Tuning a nanobody against holo-[acyl-carrier-protein] synthase

The starting design is a nanobody that lays all three CDR loops against the helices and loops of holo-[acyl-carrier-protein] synthase from Kocuria rhizophila.

Target sequence: MIVGTGVDIVDIARFERQLERTPRLRERLFVPHERELAPRSLAARFAVKEAAAKALLAPPGMIWQDCWVSNDEHGAPHLHTTGTVARQQRARGVDTWHVSISHDGGMAVAFVVAEAQEGSRDD

Starting nanobody: DVQLQESGGGSVQAGGSLTLSCTASGLDVDFSRFGWYRQAPGKERELIATIFHDGEAQYKDSVQGRFIITRDNTGDNTKSTVTLQMNRLKPEDTAVYYCNTQDPVSGRLTWGQGTRVTVSS

The predicted pose of the binder on its target:
Amino acid sequence: MIVGTGVDIVDIARFERQLERTPRLRERLFVPHERELAPRSLAARFAVKEAAAKALLAPPGMIWQDCWVSNDEHGAPHLHTTGTVARQQRARGVDTWHVSISHDGGMAVAFVVAEAQEGSRDD
Amino acid sequence: DVQLQESGGGSVQAGGSLTLSCTASGLDVDFSRFGWYRQAPGKERELIATIFHDGEAQYKDSVQGRFIITRDNTGDNTKSTVTLQMNRLKPEDTAVYYCNTQDPVSGRLTWGQGTRVTVSS
Repeated sequence: MIVGTGVDIVDIARFERQLERTPRLRERLFVPHERELAPRSLAARFAVKEAAAKALLAPPGMIWQDCWVSNDEHGAPHLHTTGTVARQQRARGVDTWHVSISHDGGMAVAFVVAEAQEGSRDD
Repeated sequence: DVQLQESGGGSVQAGGSLTLSCTASGLDVDFSRFGWYRQAPGKERELIATIFHDGEAQYKDSVQGRFIITRDNTGDNTKSTVTLQMNRLKPEDTAVYYCNTQDPVSGRLTWGQGTRVTVSS
């Protein structure tokens, strides 16, 4: 059962300029193993974090470093959650994340689906 | 630290409109999520609208279709204006309205001082 969805769009050039203007923003937004990625990849990772927040209805207290993206051997993105994000995921009964990323026209787009397996809901 | 200033509250007849503003200043307010909360007399503070960095909004059912949250990200990373347009106001909308921002690193909320809205029958 789909619990929620989220989409987020990031202008890559604008995002890169913002990282340059605010030297600590990279550290504020990303976990250590994300921080070395190229700007277009960082823009996509930020878009995923925001899309996930939208899928969970942006509860107060969610922080950006409590979720991150990895790529498997085929290049497919996978969302990982802990801390504040995992708590809200659990509160909403979300068991599974689905993530898709696209880059085109200078934009990074992330689409996120939050899914609950049948019988996992406590309500 | 982020500084928040609300304005636009006042008294209005039922069916009327008001526009609330929240001026935010700080390091990276362009990336922050903003919210509007309200607290009616004798009730707990409740979230009624949220706006994301890209202008996407989410609303509580009780205000959906009547309230519109928008933001003005004019390219100055240090300032943003968040607006709550409140239409078709009802007496039950009477409350103190607060804007807030969420620090995405610590999860800490920063609150404004509030602006009072009174809706008369």

Numbering runs sequentially along each chain, without an antibody scheme. In CDR1, F31 rests on the target's F15, Q18, L25 and F46. CDR2 faces the target's charged D8, E50 and K54, while CDR3 follows the target's loop from P60 to W64. Every structure and effect on binding here comes from computation, not experiment. Each variant is compared with the working design, the best one so far.

The first variant combines R33M, H53Y, Q58M and G107M. Originally, R33 pairs with target E50, H53 hydrogen-bonds to target D8, Q58 bonds to the backbone of target K54, and G107 grazes target G61 and I63. The set is predicted to be harmless, without being helpful, and is not kept. Y53 preserves the D8 bond, while the methionines pack on the target: M33 on P59 and P60, M58 on K54 and L57, M107 on R28 and I63. New packing may offset the lost polar contacts.

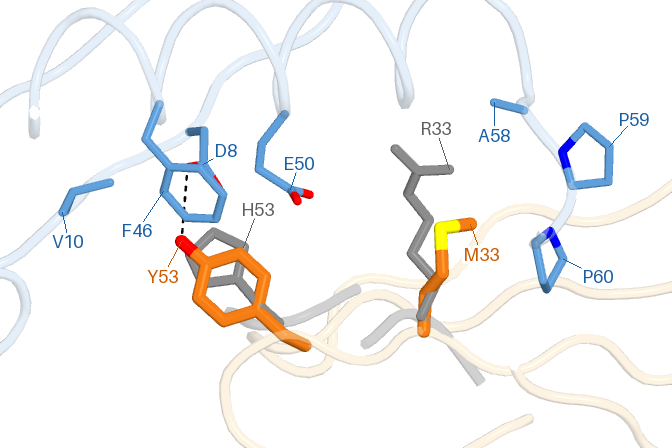
H53Y and R33M near target D8, F46, E50 and P60, with old side chains gray, new ones orange and target residues blue. Dashes in these pictures mark polar contacts in a single prediction; the discussion ignores those that don't recur across predictions.

Next come R33S and F52M, replacing the arginine paired with target E50 and a CDR2 ring that covers target A53, K54 and A58. This variant is expected to be a weaker binder. The pose shifts, S33 hardly reaches the target, and M52 keeps only K54. Both side chains probably leave space unfilled.

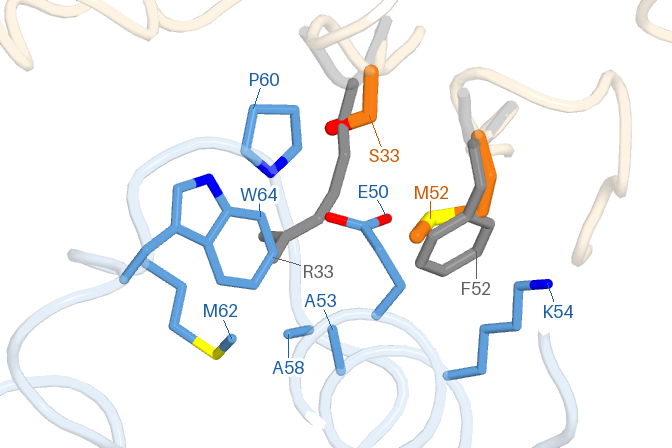
F52M and R33S beside target E50, A53, K54 and A58.

H53V and D54I replace the histidine bonded to target D8 and an aspartate that pairs with target K54, despite lying near D8's like charge. The pair is predicted to diminish binding. V53 packs on target F46 and W64 but loses the D8 bond, and I54 makes only glancing contact. Hydrophobic side chains seem a poor match for this charged patch.

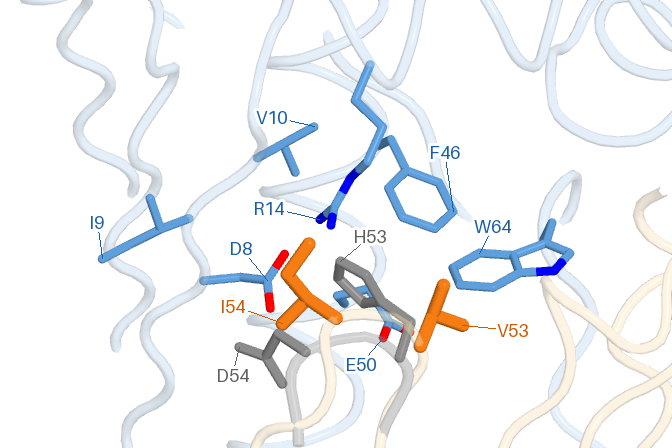
H53V and D54I near target D8, F46, E50 and W64.

Another variant makes D28S, R33K, F52L and L109I. On the target, D28 contacts T22 and R28, R33 pairs with E50, F52 covers A53, K54 and A58, and L109 rests on P60. The result is far inferior by the score. The complex cannot be placed reliably, so there are no contacts to explain the loss.

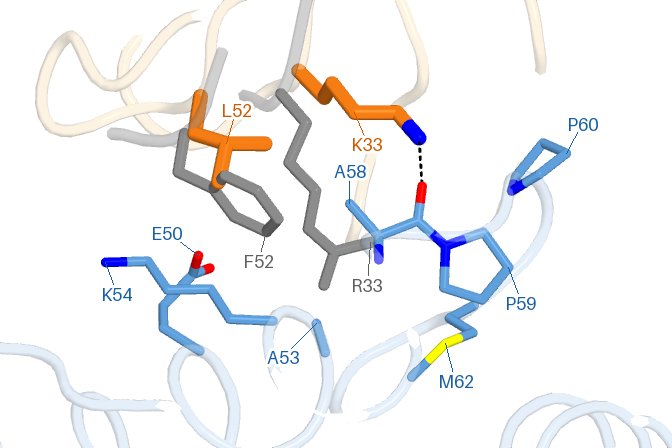
R33K and F52L with target E50, A53, K54 and P60.

R33H with F52M again alters the partner of target E50 and the ring over target A53, K54 and A58. These substitutions are predicted to be harmful. H33 hydrogen-bonds to E50 and M52 reaches A53 and K54, but the binder's H53 loses its packing on target D8 and F46. The changes may unsettle neighboring CDR2 contacts.

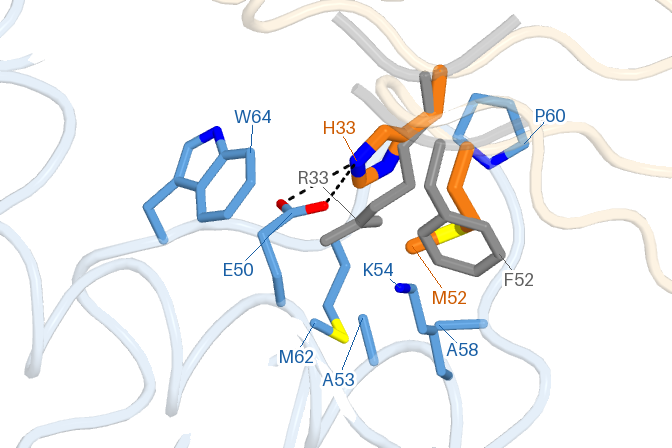
F52M and R33H near target E50, A53 and K54.

F52D swaps that same ring for an acid, while Q102W replaces a CDR3 glutamine bonded to the backbone of target G61 and M62. Weaker binding is expected. W102 packs on target P60, G61 and W64, but D52 sits near the target's acidic D8 and E50. The pose shifts, and the binder's H53 and D54 lose their polar links, plausibly through charge repulsion.

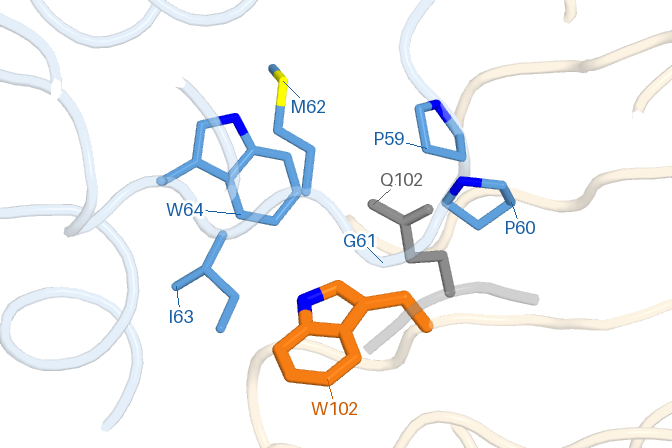
Q102W against target P60, G61 and W64.

F52I tries a branched side chain in place of the ring on target A53, K54 and A58, and G107P replaces the glycine skimming target G61 and I63. Together they are predicted to diminish binding sharply. I52 touches only K54, P107 meets target R28, and CDR2 again loses its hydrogen bond to target D8 and salt bridge to K54. Isoleucine may support CDR2 poorly, though proline could also strain CDR3.

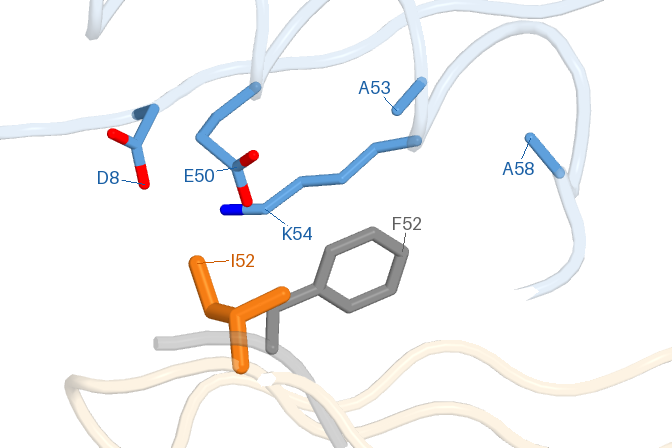
F52I near target A53, K54 and A58.

D103E lengthens a CDR3 acid that only brushes target R28. It is predicted to be harmless but brings no gain, and is left out. E103 finds no lasting partner, so the extra reach appears to go unused.

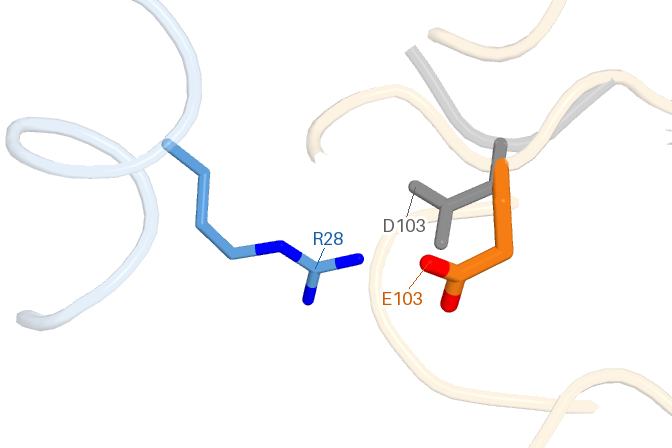
D103E and target R28.

S106D puts a charge on a CDR3 serine at the fringe of target I63. The variant is superior by the score and becomes the working design. D106 remains just as peripheral, and the contacts do not explain the gain.

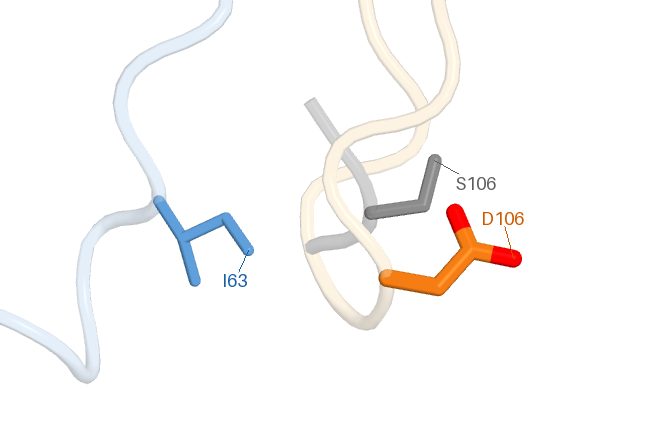
S106D beside target I63.

On that background come D28N, E56T, V105I and G107R. At this point D28 hydrogen-bonds to target Q18, E56 packs on target K54, V105 leans on target R28, and G107 makes little contact. The combination is predicted to boost binding, and all four are carried forward. N28 touches the target only lightly, T56 adds a hydrogen bond to K54, and I105 spreads over target T22, R24 and L25. R107 packs on R28 despite their shared charge. Broader packing and less negative charge near the target's acids could both contribute, but no substitution can be credited alone.

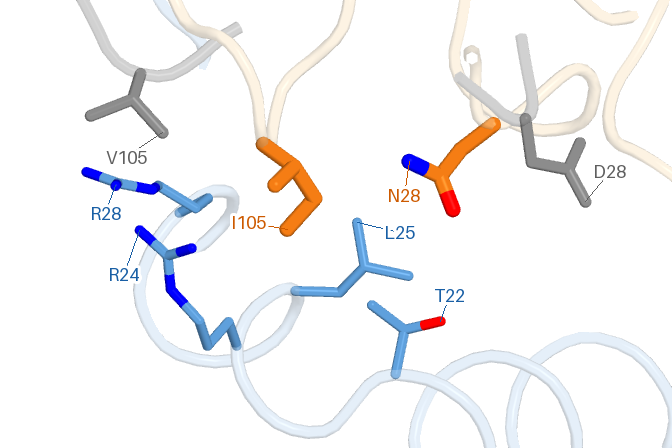
V105I and D28N near target T22, R24, L25 and R28, with the old binder laid onto the new pose.

F52D, N100I, D103S and P104M follow. In the working design, F52 covers target A53 and K54, N100 touches target P60, D103 grazes target W64, and P104 nestles against target L25, L29 and W64. This variant is expected to be a much weaker binder. D52 pairs with K54 and M104 reaches target F46, but I100 and S103 make no stable contact. The pose moves and the binder's F31 leaves L25 and L29, suggesting that one salt bridge cannot repay the lost hydrophobic packing.

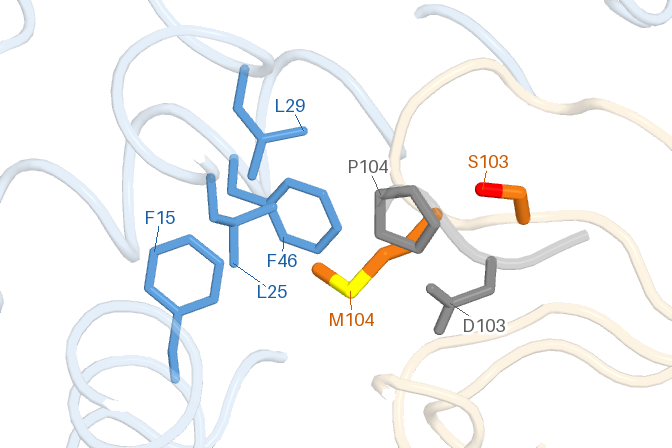
P104M and D103S near target L25, L29 and F46, with the old binder laid onto the new pose.

Q102W and P104Y put aromatic rings in CDR3, where the glutamine contacts target G61 and W64 and the proline contacts target L25, L29 and W64. The pair is predicted to be helpful and joins the working design. W102 lies on target G61 and I63, while Y104 packs on target L25, R28 and W64 and hydrogen-bonds to R28 through its own backbone. Large rings probably cover this mostly nonpolar surface well. Q102W also appeared in a losing variant, which hints that F52D was the problem there.

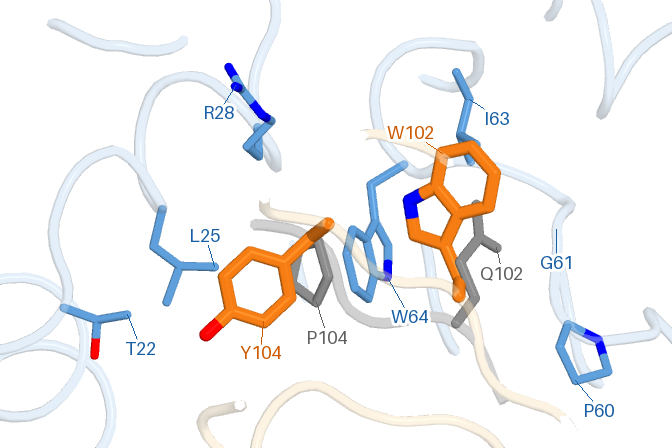
P104Y and Q102W among target L25, R28, G61, I63 and W64.

F52V shrinks the side chain on target A53 and K54, and I105L reshapes a residue whose backbone bonds to target R28. The prediction is that they are very harmful. L105 gains packing on target T22, R24 and L25, whereas V52 scarcely reaches K54 and the binder's R33 loses its hold on target A58 and P59. The missing ring is the likelier cause.

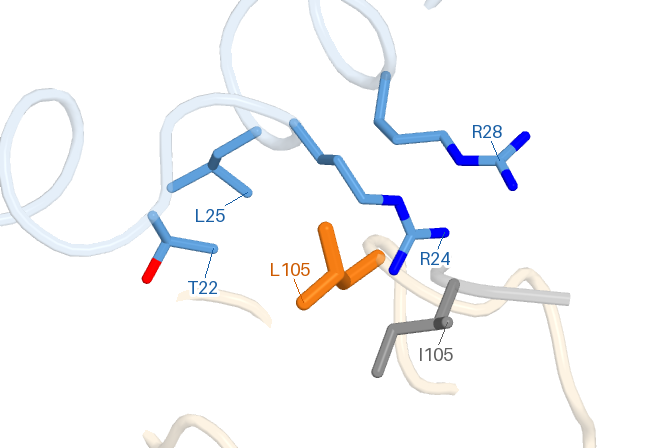
I105L beside target T22, R24, L25 and R28.

R107K exchanges one positive side chain for another where the binder packs on target R28. The variant is neither superior nor inferior by the score, so arginine stays. K107 makes the same contact, suggesting that arginine's particular head group is unnecessary.

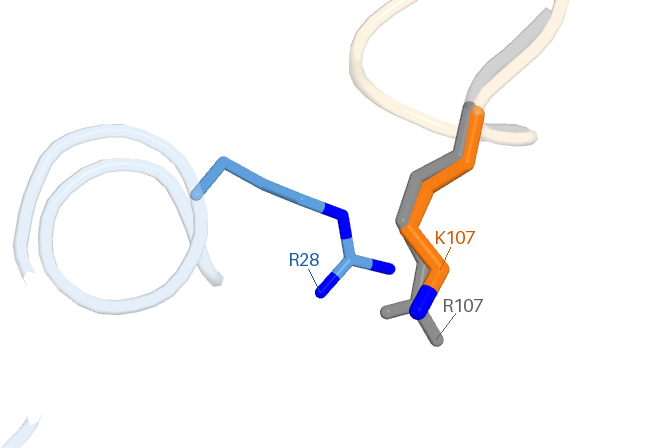
R107K next to target R28.

D30L and T50I replace a CDR1 aspartate paired with target R14 and a CDR2 threonine just within reach of target A58. Binding is predicted to stay about the same, and neither is kept. L30 packs on target R14 and Q18, and I50 on target L57 and P59, perhaps making up for the lost salt bridge.

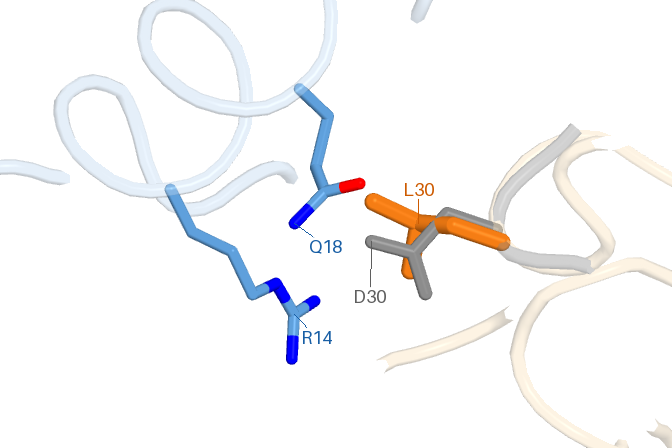
D30L near target R14 and Q18.

The best design overall carries D28N, E56T, Q102W, P104Y, V105I, S106D and G107R. It is expected to be a much stronger binder than the start, and its modelled interface is confident.

Final nanobody: DVQLQESGGGSVQAGGSLTLSCTASGLNVDFSRFGWYRQAPGKERELIATIFHDGTAQYKDSVQGRFIITRDNTGDNTKSTVTLQMNRLKPEDTAVYYCNTWDYIDRRLTWGQGTRVTVSS

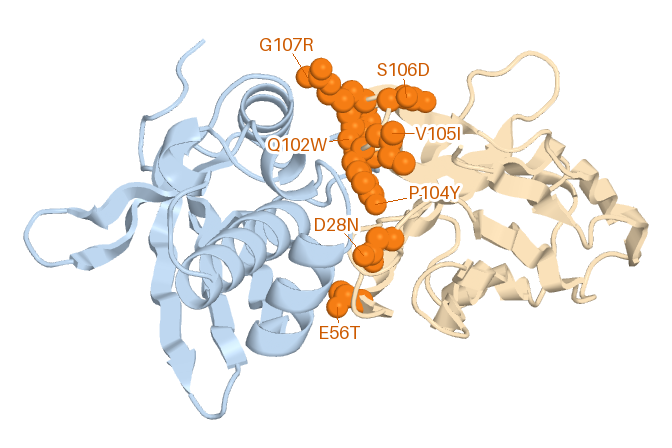
The final complex, with the target pale blue, the binder pale orange and side chains that differ from the start as orange spheres.

For this target, the predictions favor aromatic packing beside a few polar anchors. The binder's F31, never varied, covers the target's hydrophobic patch around F15, L25 and F46. W102 and Y104, favored as a pair, extend that coverage across target G61, I63, W64 and R28. Phenylalanine is the safest choice at binder position 52, over target A53 and K54: every variant replacing it fares worse, although each also carries other changes.

Around the target's charged patch, the predictions favor a hydrogen-bonding ring at binder position 53 for target D8, and D54 for target K54. Binder position 33 suits a long side chain, with arginine reaching target E50 and methionine tolerated in one combination. Aspartate is preferred to serine at 106 for unclear reasons, and either arginine or lysine serves at 107. The changes to avoid are smaller or acidic side chains at 52, and making 53 and 54 both aliphatic.